The starting design was a 67-residue minibinder that lay with its second and third helices against an S24 family peptidase from Enterobacteriaceae, or possibly one domain of that protein. The structures described here were computed rather than measured, as was every judgment of whether a change strengthened, weakened or preserved binding.

Target sequence: MGFPSPATDYIEERISLDKRLIAHPSATYFMRAGNSYWRAGIQQGALLIVDRATTPCDGSVVVCKLAGEFHIRRFRTHPYKHLESLDGDGRKDRINTEDDDGIFGVVIHAVNDMRMMEFDDNPVM

Starting binder sequence: SAKKELEKLLEKYKEKLKKMPAYLKPLNQMAEGFYEVADENPELREELYKRFIINLREFMKFVKENQ

Predicted structure:
């Protein structure tokens, strides 16, 4: 019984739509990460698998709208509902429904492309 | 084809969101993700394009509900 080659294993694991990655196919979105979110281990250029049918809980990584812009943040429930930055200094922002802040969906998987890890300091979304 | 329908819908929504750059950015990020997944999964590609069309329509509903 032989070992699969490293390149073959990488390809077969990297972008698989099998049962492990897709909890709710009709509620699943794919997004390219525009920034490095190092507090969650997400590299710039990662493929984000976002599920709108999963209810966020404390510690969930979410795609959210804050103050008119889309962000990727960590959702926290205590001492009050807020969103923590996953880069920089870990800024915390309270969710304000009067400003139409809200959570679009939960990031359930992030797939880093290890060949692209060299360029993780390009701050975009 | 579903790919051509998806491309047309993406162009339509990019035009609609020109005045709303906060929503245009995530739309572009979704488009990049959609095409990567479809290109890397050729046996599912047609079904994936159909699902992405549904995803785009649901995203636009989200945009309208949060304006």
């Amino acid at each position: 019984m032989g070992f699969p080659s490293p390149a073959t294993d990488y390809i077969e694991e990297r972008i698989s739509l099998d049962k492990r990655l897709i909890a709710h196919p009709s509620a699943t979105y794919f997004m390219r990460a525009g920034n490095s979110y190092w507090r969650a281990g997400i590299q710039q250029g990662a493929l984000l698998i976002v599920d709108r049918a999963t209810t966020p809980c404390d510690g969930s990584v979410v795609v959210c709208k804050l103050a008119g812009e889309f962000h990727i943040r960590r959702f926290r429930t205590h001492p009050y509902k807020h969103l923590e930055s996953l880069d920089g200094d870990g800024r915390k922002d309270r969710i304000n429904t009067e400003d139409d802040d809200g959570i679009f969906g939960v990031v359930i998987h992030a797939v880093n492309d290890m060949r692209m890890m060299e360029f993780d300091d390009n701050p975009v979304m | 084809s579903a790919k051509k329908e998806l491309e047309k819908l993406l162009e339509k929504y990019k035009e609609k969101l020109k005045k709303m750059p906060a929503y245009l950015k995530p739309l572009n990020q979704m488009a990049e993700g959609f095409y990567e997944v479809a290109d890397e999964n050729p046996e599912l590609r047609e079904e994936l394009y159909k699902r992405f069309i549904i995803n785009l329509r649901e995203f636009m509903k989200f945009v309208k509900e949060n304006q």

Helix 2 ran along a strand of the target, with the binder's Met30, Phe34 and Val37 against the stretch from Tyr29 to Met31 of the target. The binder's Gln29 and Glu36 engaged the target's Arg32. From helix 3, Asn55 hydrogen-bonded to the target's Thr28 and Tyr29, while Phe59 and Phe62 rested on the target's Phe70 and Phe104.

Each variant carried mutations in the binder and was compared with the baseline, meaning the best design up to that point.

The first variant changed asparagine 41 to glutamate and phenylalanine 59 to tyrosine. Asn41, in a loop, had no steady target contact, whereas Phe59 lay on the target's Phe70 and Phe104. The modeled complex suggested that the pair loosened binding. Tyr59 kept only Phe104, which the binder's Met30 now also reached, and Glu41 found no partner. A hydroxyl may be unwelcome on this nonpolar surface, although the two mutations were not separated.

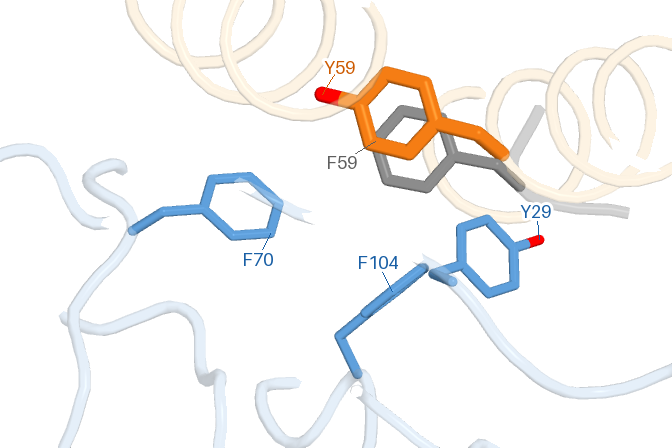
Phenylalanine 59 to tyrosine near the target's Tyr29, Phe70 and Phe104, with the old side chain gray, the new one orange and target residues blue. Here and below, any dashes link polar atoms that lie close in one sampled model; the text counts only contacts that most of the models share.

Next came lysine 25 to glutamate with glycine 33 to glutamate. Lys25 had no regular partner, and Gly33 grazed the target's Phe30, Met31, Arg32 and Leu47. This variant was predicted to bind far less strongly than the baseline. It could not be placed reliably on the target. Glycine has only a hydrogen for a side chain, so glutamate may have needed room that was not there.

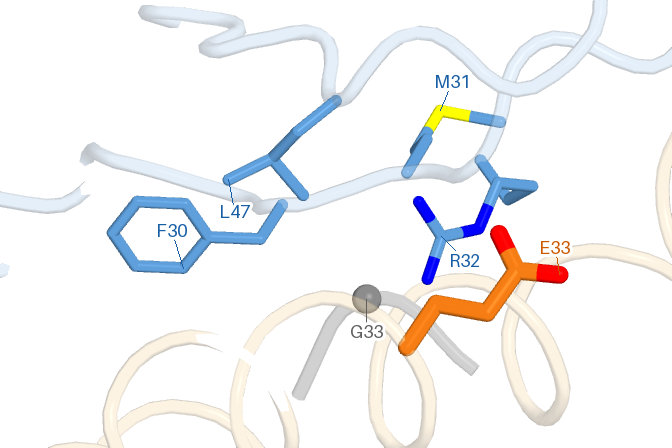
Glycine 33 to glutamate, laid onto the earlier pose, with the target's Phe30, Met31, Arg32 and Leu47.

Alanine 22 to tyrosine, proline 26 to aspartate and methionine 30 to valine were tried together. Ala22 had touched the target's Glu69, Pro26 its Phe70, and Met30 its Tyr29 and Met31. The prediction was a large reduction in binding, and no dependable arrangement emerged. A charge beside an aromatic ring, a shorter side chain at 30 or added bulk at 22 could each have contributed.

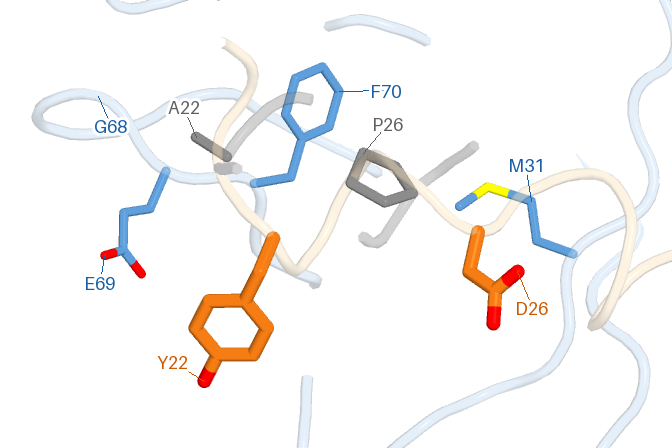
Alanine 22 to tyrosine and proline 26 to aspartate, laid onto the earlier pose, with the target's Met31, Gly68, Glu69 and Phe70.

Lysine 25 to methionine was tested alone, replacing a residue with no lasting hold on the target. With this mutation applied, predicted binding fell sharply, and the model settled on no clear pose. The contacts did not explain this. A position without an obvious partner is not necessarily free to change.

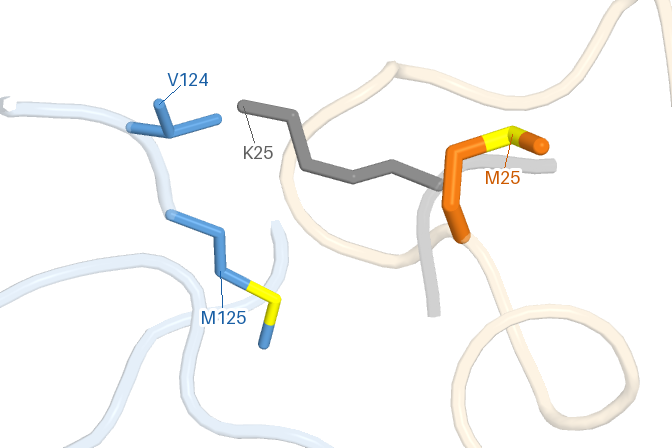
Lysine 25 to methionine, laid onto the earlier pose, with the target's Val124 and Met125.

Another variant combined glutamine 29 to arginine with phenylalanine 52 to leucine. Gln29 had hydrogen-bonded to the backbone of the target's Arg32 through both its own backbone and its side chain, while Phe52 made no steady contact. The modeling suggested much looser binding and left the binder's position uncertain. Arginine may have disrupted those bonds or been repelled by Arg32, though Leu52 could also have disturbed the binder's own packing.

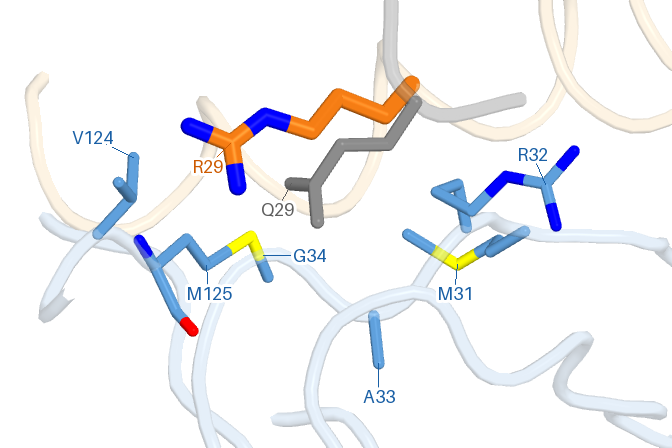
Glutamine 29 to arginine, laid onto the earlier pose, with the target's Met31 to Gly34, Val124 and Met125.

Alanine 22 to aspartate was paired with lysine 25 to glutamate. Ala22 sat against the target's Glu69, and Lys25 had no stable contact. The variant was expected to bind much less strongly than the baseline. Asp22 lay against the target's Gly68 and Glu69, Glu25 engaged nothing, and the binder's Gln29 lost its side-chain bond to the target's Arg32 backbone. Repulsion between Asp22 and Glu69 was plausible, but position 25 had already proved sensitive by itself.

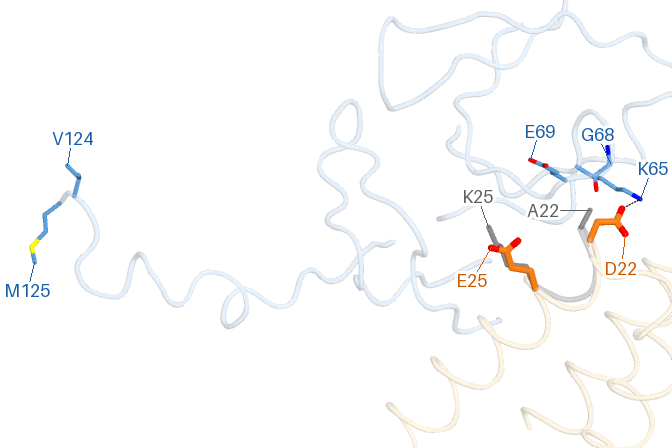
Alanine 22 to aspartate and lysine 25 to glutamate, with the target's Lys65, Gly68, Glu69, Val124 and Met125.

Leucine 48 to valine shortened a helix 3 residue that made no steady target contact. The prediction was enhanced binding, and this variant became the baseline. Val48 had no steady contact either, but the binder's Gln29 now packed on the target's Met31, while Asn66 gave up a backbone hydrogen bond to the target's Lys65. The effect was presumably indirect, perhaps a small adjustment in how the helices sat.

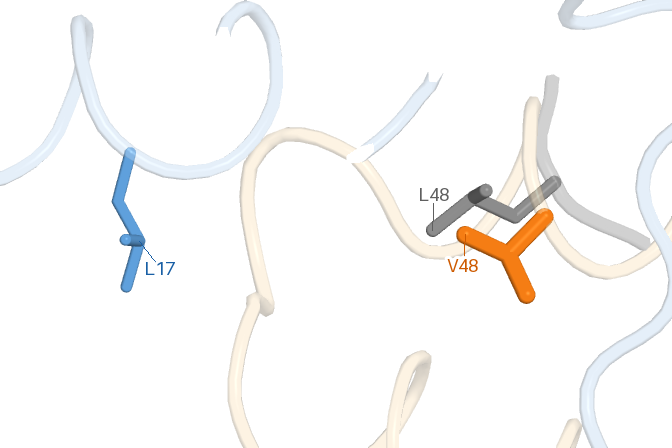
Leucine 48 to valine, with the target's Leu17.

Glycine 33 to glutamate was then tried by itself, at the spot that skimmed the target's Phe30 to Arg32 and Leu47. With it applied, modeled binding was greatly reduced, and no trustworthy pose was found. This mutation alone was therefore enough, probably because the helix passed too close to the strand to admit the side chain.

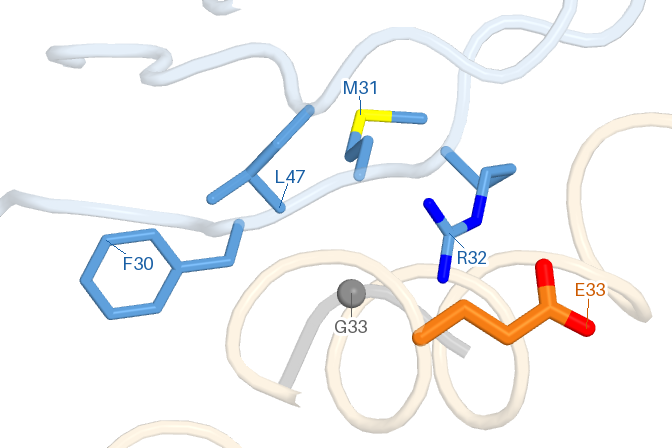
Glycine 33 to glutamate, laid onto the earlier pose, beside the target's Phe30, Met31, Arg32 and Leu47.

Asparagine 55 to arginine came with glutamate 58 to lysine. Asn55 had hydrogen-bonded to the target's Thr28 backbone and to its Tyr29, on which it also packed, and Glu58 bonded to that same tyrosine. The model suggested far looser binding and gave no reliable placement. Long, positively charged side chains probably could not reproduce this close polar network, though their separate effects were unknown.

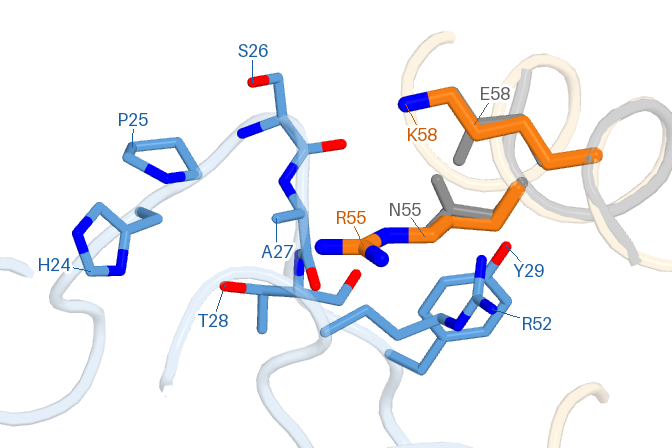
Asparagine 55 to arginine and glutamate 58 to lysine, laid onto the earlier pose, with the target's His24 to Tyr29 and Arg52.

Alanine 22 to lysine and glycine 33 to isoleucine both enlarged small residues. Ala22 now only brushed the target's Gly68, Glu69 and Phe70, and Gly33 still skimmed the strand and Leu47 of the target. The variant was computed to bind far less strongly, with no well-defined pose. Lysine might have suited Glu69, but the branched isoleucine probably crowded the strand despite being hydrophobic. Neither was tested alone.

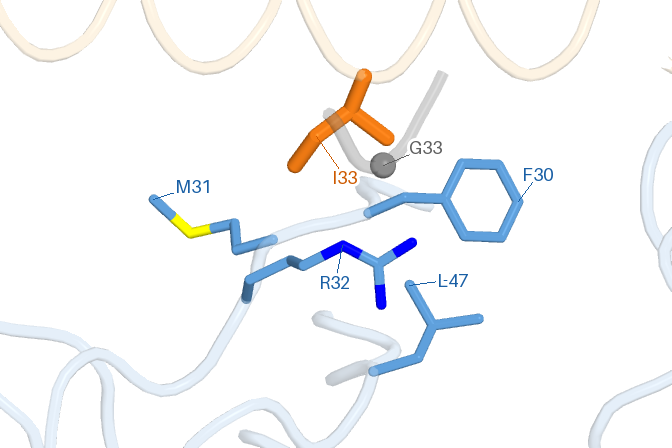
Glycine 33 to isoleucine, with the target's Phe30, Met31, Arg32 and Leu47.

Glycine 33 to glutamine put a neutral polar side chain opposite the same target residues, Phe30 to Arg32 and Leu47. The forecast was a steep drop in binding, again without a convincing pose. Charged, hydrophobic and neutral replacements had now fared alike, which pointed to size as the likely problem.

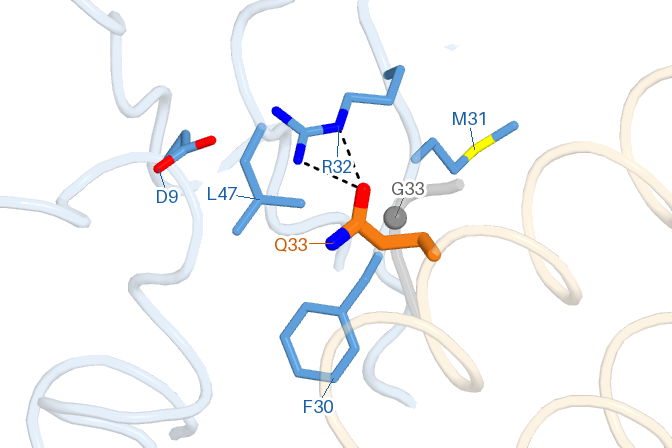
Glycine 33 to glutamine, with the target's Asp9, Phe30, Met31, Arg32 and Leu47.

The next variant changed phenylalanine 34 to tryptophan, valine 37 to alanine and asparagine 66 to aspartate. Phe34 had packed on the target's Tyr29 and Phe30, and Val37 on its Phe30 and Leu47, while Asn66 lightly touched its Lys65 and Asp101. With these applied, expected binding was greatly reduced. Trp34 added the target's Leu21, and Asp66 formed a salt bridge with Lys65. However, Ala37 only grazed the target's Leu17, and the binder's Gln29 left the target's Met31. Lost packing may have outweighed the new contacts.

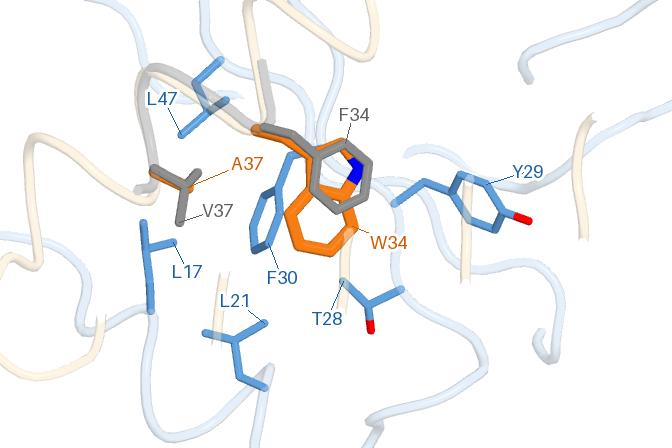
Phenylalanine 34 to tryptophan and valine 37 to alanine, with the target's Leu17, Leu21, Thr28, Tyr29, Phe30 and Leu47.

Phenylalanine 59 to leucine and phenylalanine 62 to histidine altered neighboring rings on helix 3. Both had rested on the target's Phe104, and Phe62 also on its Phe70. The calculation suggested much looser binding and could not locate the binder with confidence. Leucine is smaller and histidine more polar, so together they probably covered this aromatic patch poorly.

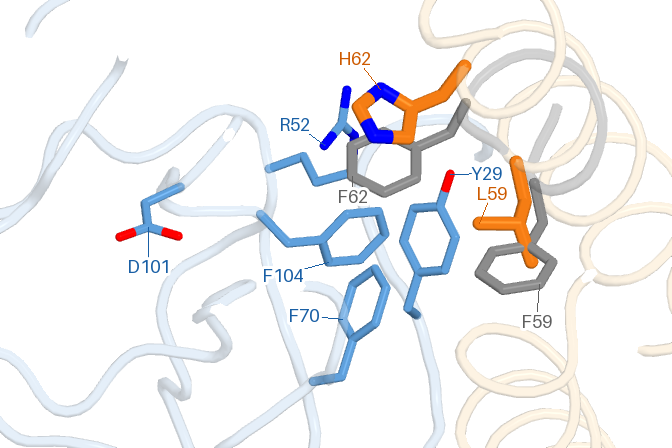
Phenylalanine 59 to leucine and phenylalanine 62 to histidine, with the target's Tyr29, Arg52, Phe70, Asp101 and Phe104.

Glutamate 36 to threonine was also combined with phenylalanine 59 to leucine. Glu36 had formed a salt bridge with the target's Arg32, and Phe59 packed on its Phe104. The variant was predicted to bind far less strongly than the baseline. Thr36 touched and hydrogen-bonded to Arg32 but could not pair with its charge. Leu59 scarcely reached the target's Tyr29 and Phe104, and the binder's Gln29 lost the target's Met31. Either mutation could have been costly.

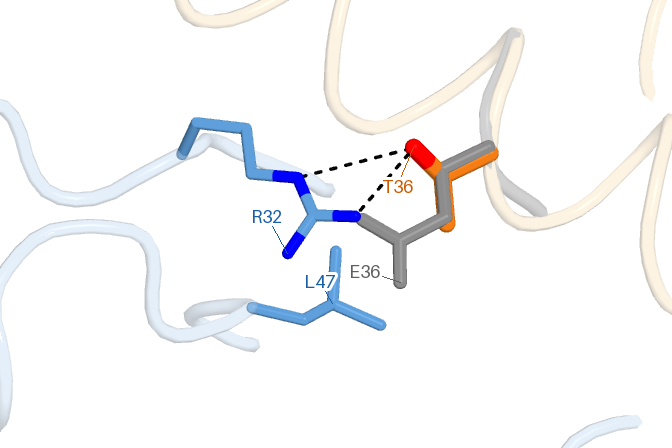
Glutamate 36 to threonine, with the target's Arg32 and Leu47.

Proline 26 to phenylalanine came with phenylalanine 62 to tryptophan. Both old residues had touched the target's Phe70, and Phe62 also its Phe104. The prediction was enhanced binding, and both mutations entered the baseline. Phe26 spread over the target's Met31, Val63, Phe70 and Phe104, while Trp62 kept its aromatic partners and added the target's Arg52 and Gly102. The binder's Met30 no longer packed on Met31. Larger rings probably buried the hydrophobic patch more fully, although the credit belonged to the pair.

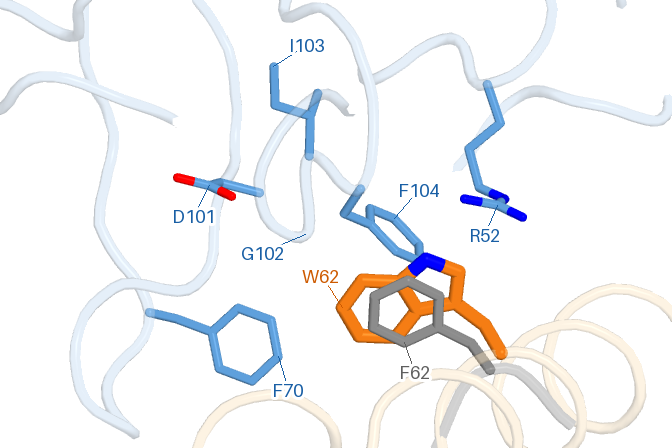
Phenylalanine 62 to tryptophan, with the target's Arg52, Phe70 and Asp101 to Phe104.

Tyrosine 23 to aspartate, phenylalanine 34 to leucine and valine 37 to leucine followed. Tyr23 had hydrogen-bonded to the target's Lys65 and packed on it and Phe70. Phe34 lay on the target's Tyr29 and Phe30, and Val37 on its Phe30 and Leu47. With these applied, computed binding was much reduced. Asp23 formed a salt bridge with Lys65, which the binder's Trp62 now also touched. Leu34 hardly reached Phe30, however, and Leu37 lost Leu47. Poorer packing along the strand was a plausible cause.

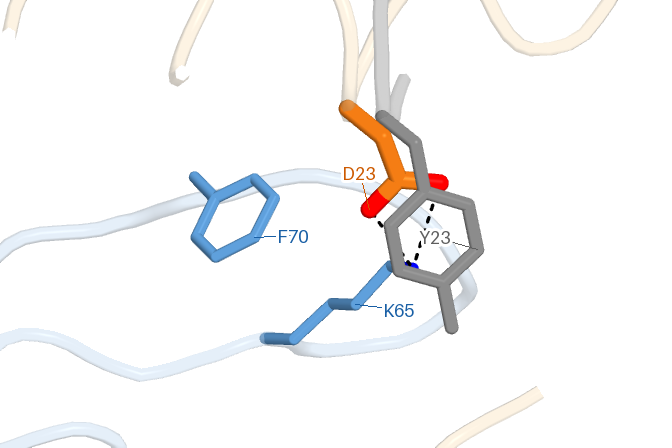
Tyrosine 23 to aspartate, with the target's Lys65 and Phe70.

Another variant joined lysine 19 to glycine, tyrosine 23 to aspartate and phenylalanine 34 to tyrosine. Lys19 was a loop residue without a steady partner, Tyr23 met the target's Lys65 and Phe70, and Phe34 met its Tyr29 and Phe30. The modeled complex suggested tighter binding, and all three mutations were carried forward. Gly19 had no steady contact, while Asp23 again paired with Lys65 and the binder's Trp62 leaned on that lysine. Tyr34 preserved the ring's packing and added a hydrogen bond to the target's Thr28 backbone. No single mutation could be credited, but Asp23 was evidently tolerable, which shifted suspicion for the preceding loss toward the leucines.

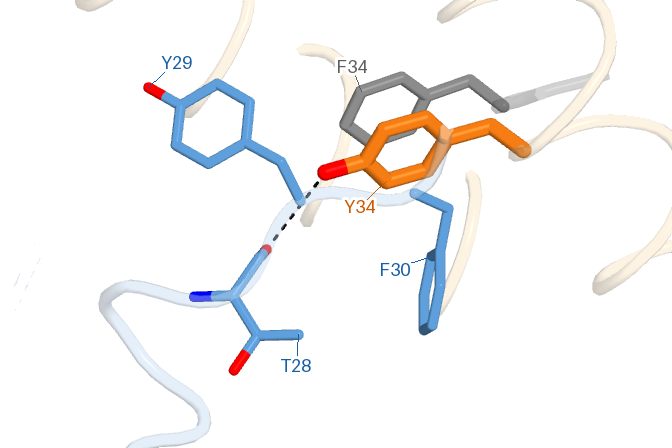
Phenylalanine 34 to tyrosine, with the target's Thr28, Tyr29 and Phe30.

Glutamate 32 to aspartate, glutamate 43 to tryptophan and arginine 51 to isoleucine changed residues on the rim. Glu32 had grazed the target's Arg32, Glu43 its Arg14, and Arg51 its Pro25 and Ser26. The variant was predicted to bind about as strongly as the baseline, which was retained. Trp43 packed on Arg14 and Ile51 on Pro25, while Asp32 stayed marginal. These edge contacts may have added little, or gains and losses may have canceled.

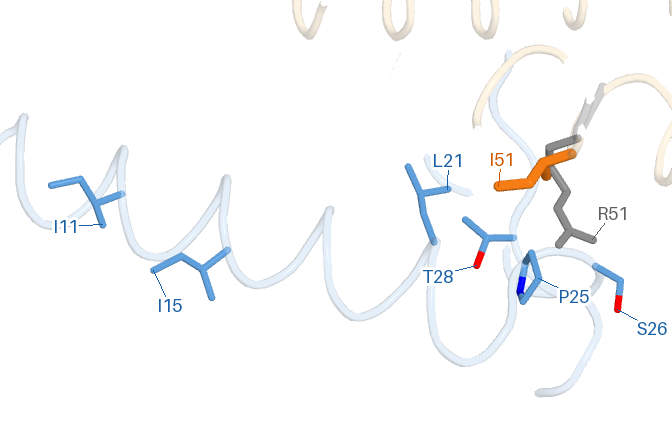
Arginine 51 to isoleucine, with the target's Ile11, Ile15, Leu21, Pro25, Ser26 and Thr28.

Phenylalanine 26 to tyrosine added a hydroxyl to the ring lying on the target's Met31, Val63, Phe70 and Phe104. The prediction was reduced binding. Tyr26 lost Phe104 while keeping the others. Unlike Tyr34, it showed no hydrogen bond to the target, so its hydroxyl probably fitted badly in these nonpolar surroundings.

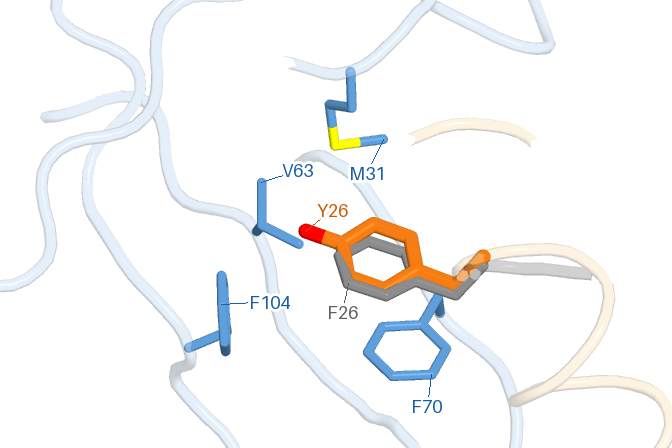
Phenylalanine 26 to tyrosine, with the target's Met31, Val63, Phe70 and Phe104.

The best design overall thus carried Gly19, Asp23, Phe26, Tyr34, Val48 and Trp62. It was predicted to bind far better than the start, with a confidently modeled interface.

Final binder sequence: SAKKELEKLLEKYKEKLKGMPADLKFLNQMAEGYYEVADENPELREEVYKRFIINLREFMKWVKENQ

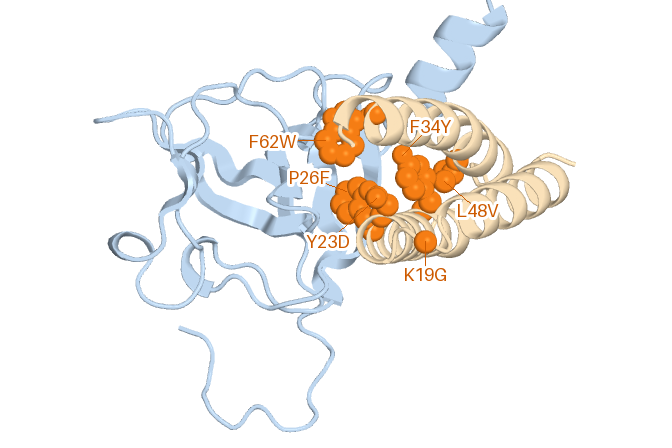
The whole final complex, with the target pale blue, the binder pale orange and side chains that differ from the start as orange spheres.

The predictions favored large aromatic side chains over the target's hydrophobic patch around Phe70 and Phe104, namely Phe26, Phe59 and Trp62 of the binder. Along the target's Thr28 to Arg32 strand, they favored a close fit, with glycine at binder position 33, tyrosine at 34 and valine at 37. The preferred design also kept Gln29 and Asn55 bonded to the target's backbone, and placed the acidic Asp23 and Glu36 opposite the target's Lys65 and Arg32.

The clearest things to avoid, each shown by a single mutation, were a bulky side chain at binder position 33, a hydroxyl on the ring at 26 and methionine in place of Lys25. Combined mutations also argued, less directly, against leucine at 34 or 59, replacing Ala22 or Val37, and long basic residues at 29, 55 or 58. Extra packing at the rim brought no predicted gain.